# Mutating a nanobody against a bacterial HEAT repeat protein

The site on this bacterial HEAT repeat domain-containing protein is a largely helical surface where hydrophobic side chains lie among amides and charged groups. A binder has to cover the greasy parts without stranding polar groups that would otherwise bond to water. Nothing here comes from experiment: both structures and binding effects are computational predictions.

Target: MVFNLLKNESASQRIQAVNYSEELSSPDSEIIEALINTLNSDKSTNVRLAAVYSLARFKTNNKVKNAFIETLNKQDDPMIQIVIINILVEMEEVKAVDELQDLLRNKDLNEQVKKQAEMGVEVLS

Starting nanobody: QVQLVESGGGLVQAGGSLRLSCAASGNISIINIVGWYRQTPGSQRELVATIYRYNGNYAGNTNYVDSVKGRFTISGDNAKNTVYLQMSSLKPEDTAVYYCNLTDYKMRTFSKKFYWGQGTQVTVSS

Here is the predicted structure of the unmutated complex.
């Protein structure tokens, strides 16, 4: 059910699917993997934001932590970047430092993202 | 502590236009999505359109269900904290109660909170 809705052509339906996945009492690894795929590949920023917040519930899940690290430089929306940086800092994920430094090499980086990434490097180092 | 007040519904002939308004008040986070839902009796609410707000601005990240693309436009007025749904080329199948929803994305807790308006009836006659 959730998997089919996450493939819907309508972004509005895909947002609803992410929200429905949060009603599951014990989402299995397949649901978590589907949300990670949504985060990495959905063309709608609103759908990706919904996925970020759904995944943030799994603070100790290594697959989720790695997904946030790996997606950071692939995201093009400043707010998603800021939220992910904040999540990685809260998770105390030291492995994110290299990715944050890669992000800071972008001369066109949004100013608020730059400040947040600099804070992330400082806190996690 | 967020309140949503909807207005603008009514009766209109097919092919006509209406503009719905959703005025928000209260403490809203810097990240939120405002959506319009609609519901007919016996059915689940359908998310019709969304608009995303970041740091005081209703930016251009909008989404629509396929059945309204090209006919409905969602927009926002930052100064009035109000979201509009401009409905054009209305069809009888657009008849429904339309609800405004605000999803407030809290950064400190990484949680969501939903606020709903009272609903406004839109009736499209043939």
């Amino acid at each position: 059910m959730v998997f089919n809705l996450l493939k819907n052509e309508s972004a509005s339906q895909r947002i609803q699917a992410v929200n429905y996945s949060e009603e599951l009492s014990s989402p299995d690894s397949e649901i978590i993997e589907a949300l990670i795929n949504t985060l990495n590949s959905d063309k709608s920023t609103n759908v990706r934001l919904a996925a970020v917040y759904s995944l943030a519930r799994f603070k100790t899940n290594n697959k989720v932590k790695n997904a946030f690290i790996e997606t950071l430089n692939k995201q093009d929306d400043p707010m998603i970047q800021i939220v992910i940086i904040n999540i990685l800092v809260e998770m105390e994920e030291v492995k994110a430092v290299d990715e944050l430094q890669d992000l800071l090499r972008n001369k066109d980086l949004n100013e608020q993202v730059k400040k947040q990434a600099e804070m992330g490097v400082e806190v996690l180092s | 502590q967020v309140q949503l007040v909807e207005s603008g519904g009514g009766l209109v002939q097919a092919g006509g236009s209406l503009r719905l308004s959703c005025a928000a008040s209260g403490n809203i986070s810097i990240i939120n999505i405002v959506g319009w839902y609609r519901q007919t009796p016996g059915s689940q609410r359908e998310l019709v359109a969304t608009i995303y707000r970041y740091n005081g601005n209703y930016a251009g990240n909008t989404n629509y269900v396929d059945s309204v693309k090209g006919r409905f436009t969602i927009s926002g007025d930052n100064a009035k904290n109000t979201v509009y749904l401009q409905m054009s080329s209305l069809k009888p199948e657009d008849t429904a109660v339309y609800y405004c929803n605000l999803t407030d994305y809290k950064m400190r807790t990484f949680s969501k909170k939903f606020y709903w308006g009272q609903g406004t009836q839109v009736t499209v006659s043939s």

Residues are numbered sequentially along each chain, not by an antibody scheme. All mutations are in the binder, and each variant is made from the baseline, the best design so far. The first baseline is the starting nanobody, which has no reliable docked pose.

1. Where Ile31Glu + Ile33Leu + Ser111Phe is introduced, predicted affinity slips. CDR1 gains a charge and CDR3 an aromatic ring, but neither design docks convincingly, so contacts offer no explanation.

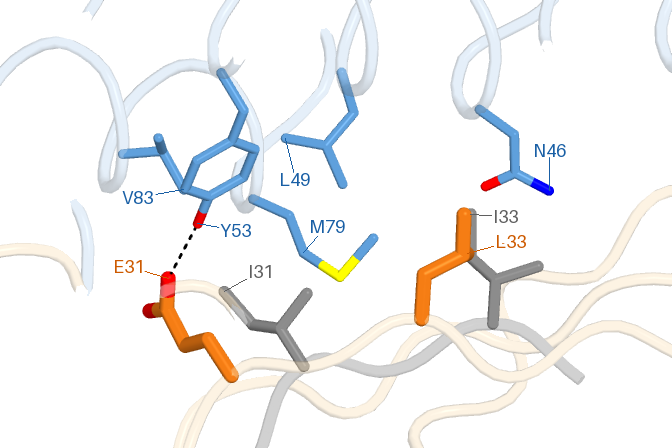
Ile31Glu and Ile33Leu near target Asn46, Leu49 and Met79, with old side chains gray, new ones orange and target residues blue. Only one of the repeated predictions is pictured each time, with dashes for its possible hydrogen bonds; the text goes by what most predictions agree on, which may be fewer bonds.

2. Thr50Tyr probably leaves the binder holding the target about as tightly, by prediction. The larger CDR2 side chain brings no settled pose, and the baseline stays.

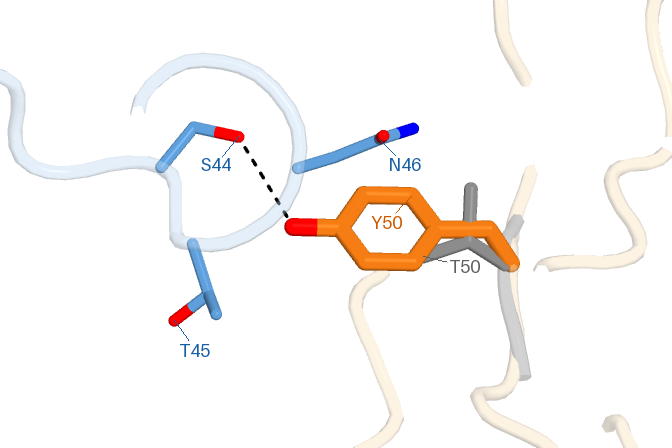
Thr50Tyr near target Ser44, Thr45 and Asn46, with the old binder laid onto the new pose.

3. Thr50Ile + Tyr52Asn + Tyr105Arg is expected to weaken binding. Two aromatic rings, in CDR2 and CDR3, give way to polar groups. Docking remains uncertain, and no single mutation can be blamed.

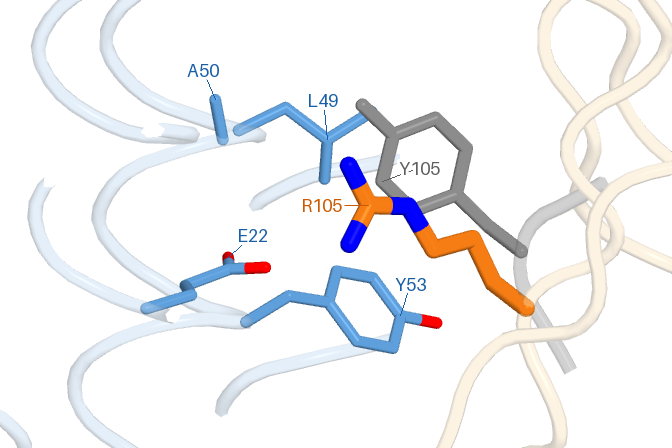
Tyr105Arg with target Glu22, Leu49, Ala50 and Tyr53.

4. The Ser111Asn mutant should, as modelled, bind much as the baseline does. One small polar CDR3 residue replaces another without settling the pose, and the change is not kept.

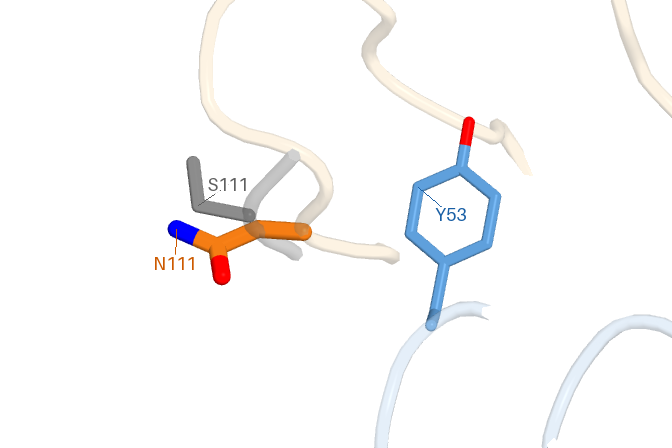
Ser111Asn beside target Tyr53.

5. Modelling suggests that with Met107Leu + Ser111Phe + Lys112Asn the binder loses affinity. CDR3 becomes more hydrophobic and gives up a positive charge, but there are still no trustworthy contacts to interpret.

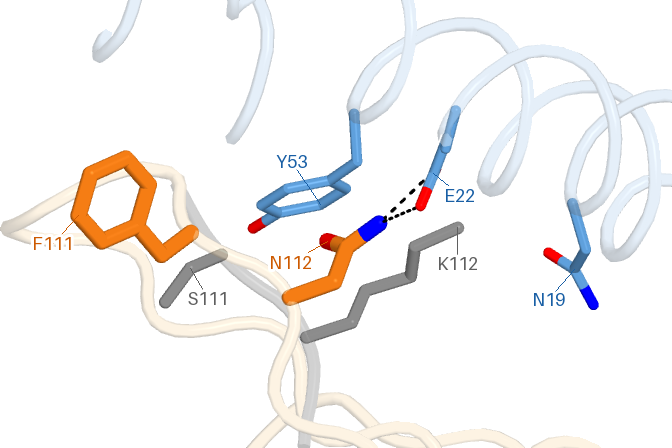
Lys112Asn and Ser111Phe with target Asn19, Glu22 and Tyr53.

6. The Lys106Leu variant is predicted to bind more strongly and becomes the baseline. A credible pose now emerges, with neighboring CDR3 residues lying across the target's helices. Leu106 itself only grazes target Tyr53, so its direct contact hardly explains the gain; an effect on the loop's shape is one possibility.

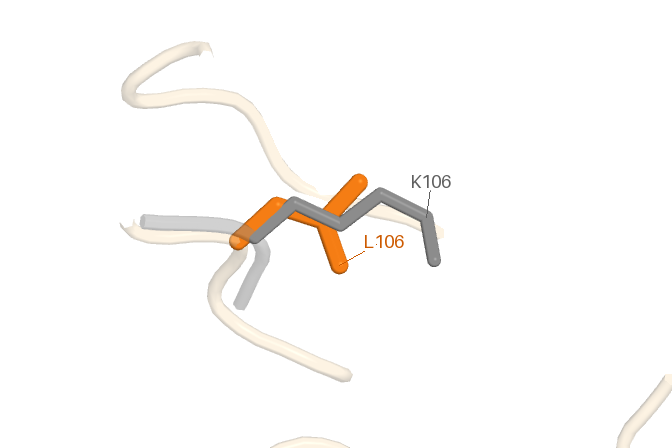
Lys106Leu, with no target residue near enough to draw.

7. With Tyr54Glu + Lys112Asn + Phe114Ile, computed affinity falls steeply, and the pose becomes unreliable. In the baseline, binder Tyr54 rests on target Met79 and hydrogen-bonds to target Gln112, while binder Phe114 covers target Asn19. Binder Lys112 hydrogen-bonds to Asn19, forms a salt bridge with target Glu22 and lies against target Tyr53. A short, neutral asparagine cannot keep that ion pair, and glutamate suits methionine poorly, so either could contribute.

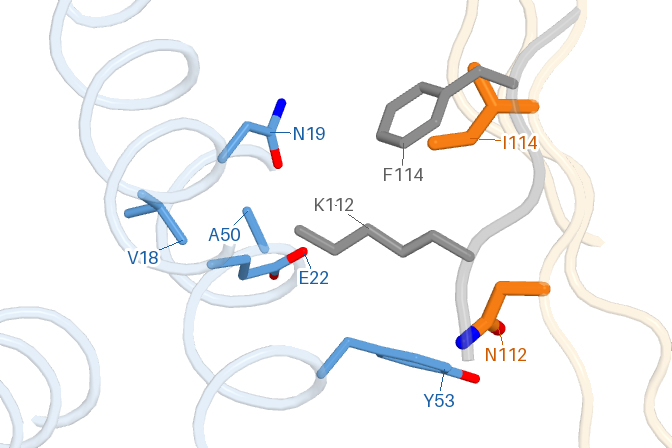
Lys112Asn and Phe114Ile near target Asn19, Glu22 and Tyr53, with the variant laid onto the earlier pose.

8. Thr50Val + Asn55Ser + Phe114Arg probably leaves modelled binding about as tight, and is not kept. Val50 trades threonine's hydrogen bond to target Asn46 for packing on target Ile15. Arg114 only brushes Asn19, and position 55 has no lasting contact either way. Binder Gln44 and the Leu47 backbone gain hydrogen bonds to target Tyr20 and Ser12, while binder Ile31 and Ile33 leave target Leu49. These shifts may cancel.

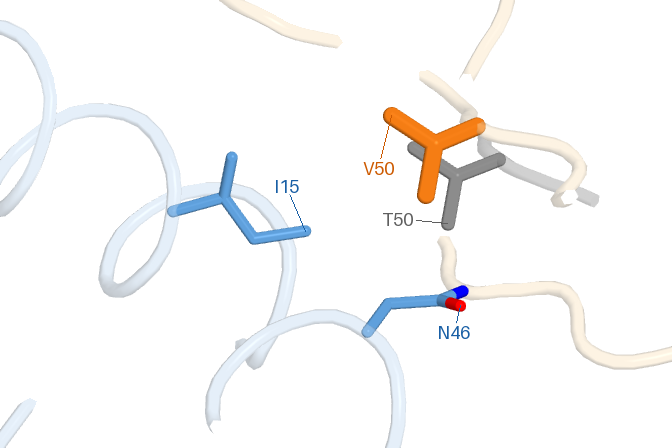
Thr50Val with target Ile15 and Asn46.

9. Ile31Met + Tyr105Thr + Ser111Asn is expected to weaken binding greatly. The pose is no longer dependable. Baseline Ile31 sits on target Leu49 and Met79, Tyr105 spreads over target Leu49, Ala50 and Tyr53, and Ser111 just reaches Tyr53. Losing the broad ring is a plausible cause, though this variant does not isolate it.

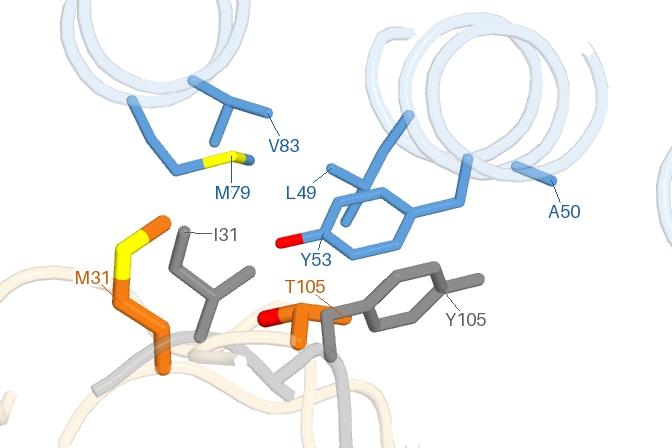
Ile31Met and Tyr105Thr near target Leu49, Tyr53 and Met79, with the variant laid onto the earlier pose.

10. The Tyr105Val mutant should bind far less avidly in the model. This mutation alone is enough to unsettle the docking. Valine is hydrophobic but short, and presumably cannot span target Leu49, Ala50 and Tyr53 as tyrosine does.

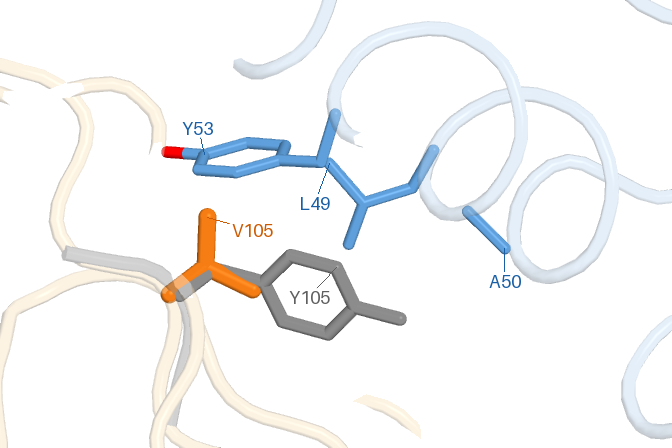
Tyr105Val near target Leu49, Ala50 and Tyr53, with the variant laid onto the earlier pose.

11. Modelling suggests that with Phe114Thr the binder retains its affinity, so the baseline stands. Threonine gives up the ring's packing on target Asn19. Binder Leu47 and Asn61 gain hydrogen bonds to target Ser12 and Asp77, while binder contacts with target Ile15, Gln16 and Leu49 are lost. The ring at 114 appears dispensable.

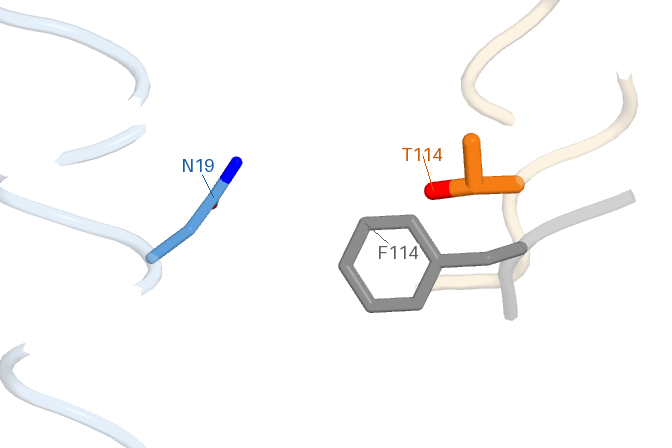
Phe114Thr beside target Asn19.

12. The Asn55Asp + Tyr105Trp + Phe110Leu variant is predicted to bind more weakly. No firm pose survives. Baseline Phe110 lies on target Asn86, Ile87 and Glu90, a surface that leucine may cover less fully. Tryptophan keeps an aromatic ring at 105 but alters its shape, and Asp55 adds charge where there was no stable contact. Their effects cannot be separated.

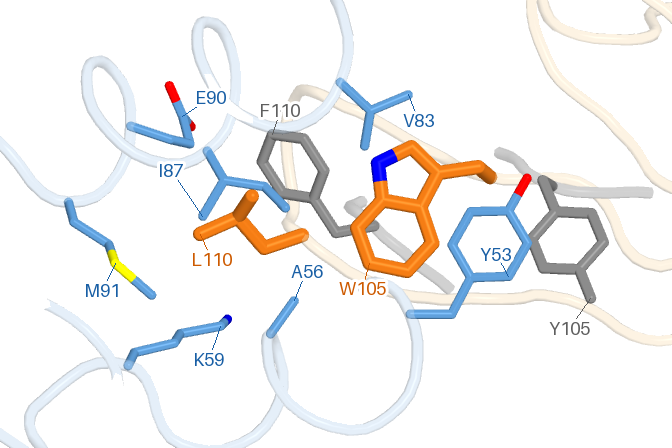
Phe110Leu and Tyr105Trp with target Tyr53, Val83, Ile87 and Glu90.

13. Where Ile31Val + Tyr105Leu + Arg108Tyr is made, predicted affinity drops, and the docking turns uncertain. Arg108 had no persistent partner, whereas Ile31 and Tyr105 both lay on target Leu49. Shrinking both may leave that hydrophobic patch poorly covered.

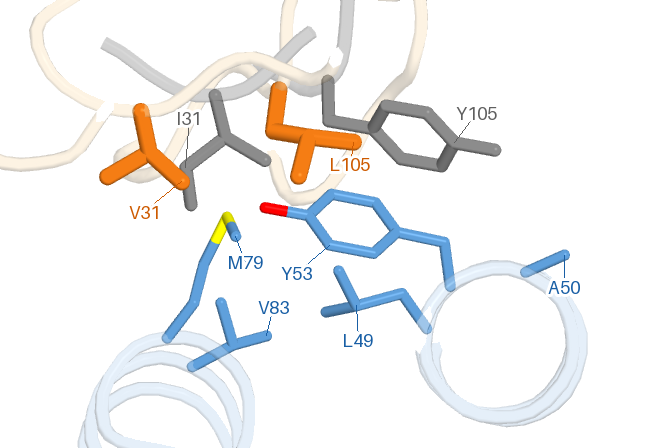
Tyr105Leu and Ile31Val with target Leu49, Tyr53 and Met79.

14. Leu106Arg probably leaves the binder holding less tightly, according to the model. Like the original lysine, arginine gives no dependable pose. Since leucine scarcely met target Tyr53, lost packing is an unlikely explanation; a long cation may suit this part of the loop poorly.

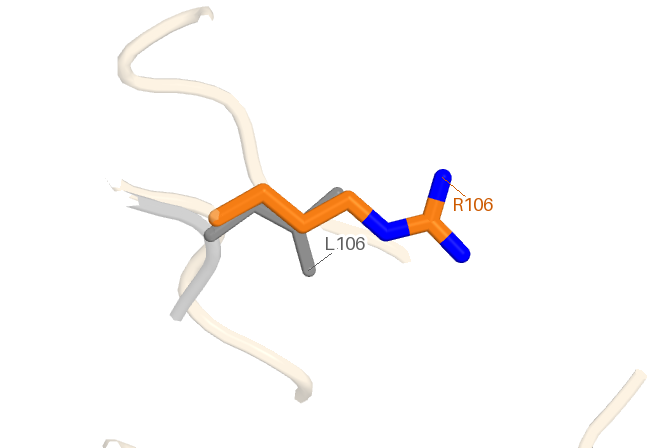
Leu106Arg, with no target residue within drawing range.

15. Leu106Val is expected to weaken binding. The pose is again in doubt, so being uncharged and hydrophobic is not enough at 106. Valine's branching next to the backbone might disfavor the loop's shape, but the contacts cannot show this.

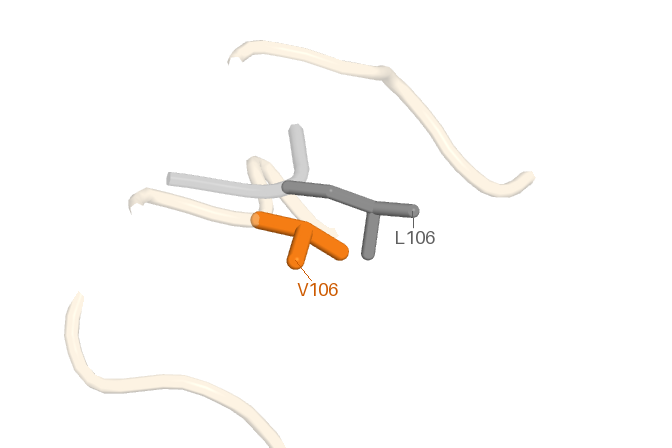
Leu106Val, with no target residue close enough to show.

16. The Tyr52Leu + Met107Leu + Phe114Arg mutant is predicted to bind far more avidly and becomes the baseline. Leu52 keeps the contact with target Met79, Leu107 keeps that with target Val83, and Arg114 only skims Asn19. The Leu106 backbone gains a hydrogen bond to target Tyr53, while binder Tyr54 loses its bond to target Gln112 and binder Lys112 comes off Tyr53. The leucines may fit their nonpolar partners more snugly, though the contacts do not fully explain so large a gain.

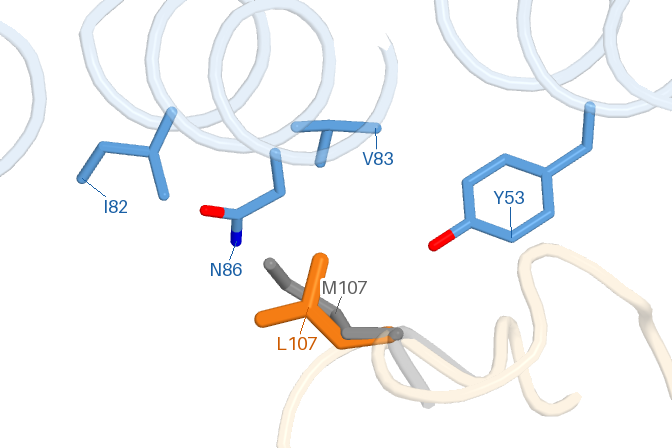
Met107Leu with target Tyr53, Ile82, Val83 and Asn86.

17. Modelling suggests that with Arg114Phe the binder keeps about the same affinity, so arginine stays. The restored ring packs against target Asn19, and binder Lys112 returns to target Tyr53, without evident benefit. The preceding gain therefore seems to come from Leu52, Leu107 or both.

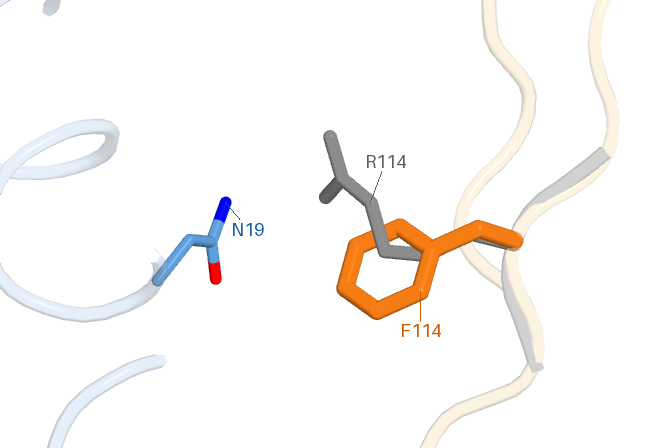
Arg114Phe beside target Asn19.

18. The Ile31Phe + Tyr54Phe + Tyr105His variant is predicted to bind much more weakly. It has no reliable pose. In the baseline, Ile31 contacts target Leu49 and Met79, Tyr54 contacts Met79, and Tyr105 contacts Leu49 and target Tyr53. Phe31 could crowd this patch, Phe54 lacks the hydroxyl, and His105 is smaller and more polar; any of them may contribute.

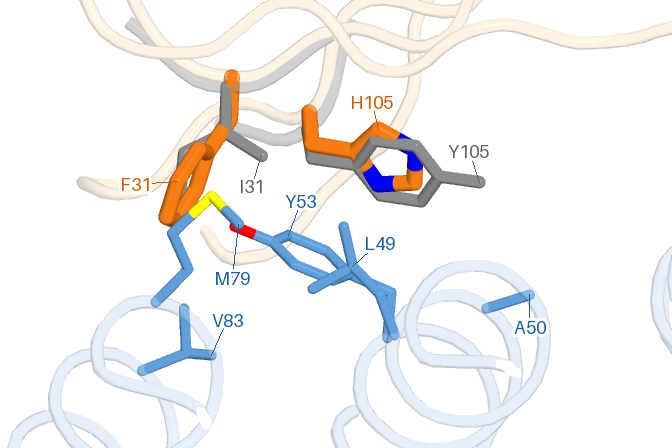
Ile31Phe and Tyr105His with target Leu49, Tyr53 and Met79.

The best design is variant 16, which carries Tyr52Leu + Lys106Leu + Met107Leu + Phe114Arg. It has a confidently modelled interface and is predicted to bind far better than the starting nanobody.

Final nanobody: QVQLVESGGGLVQAGGSLRLSCAASGNISIINIVGWYRQTPGSQRELVATILRYNGNYAGNTNYVDSVKGRFTISGDNAKNTVYLQMSSLKPEDTAVYYCNLTDYLLRTFSKKRYWGQGTQVTVSS

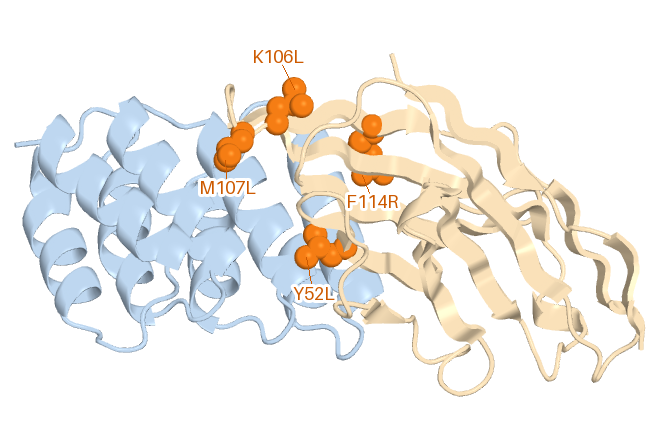
The final complex, with the target pale blue, the binder pale orange and side chains that differ from the start as orange spheres.

The predictions favor close hydrophobic coverage of target Leu49, Tyr53, Met79 and Val83. Binder Tyr105 is the best-supported anchor: every variant replacing it fares worse, although only valine is tested alone. Ile31 and Ile33 share Leu49, Leu52 and Tyr54 cover Met79, Leu107 meets Val83, and Phe110 extends the interface to target Ile87. The leucines at 52 and 107 are supported as a pair. At 106, leucine is preferred over lysine, arginine and valine despite little side-chain contact.

Polar partners surround this core. Binder Lys112 pairs with target Glu22 and Asn19, and binder Thr50, Asn61 and Asn63 hydrogen-bond to target Asn46. Framework Tyr37, Arg45 and Leu47 gather around target Gln16. None of these contacts is tested in isolation in a docked design. Position 114 tolerates phenylalanine, threonine or arginine. The predictions argue against shrinking Tyr105 or placing a cation at 106 and, less certainly, against removing the charge at 112 or reshaping Ile31 and Phe110.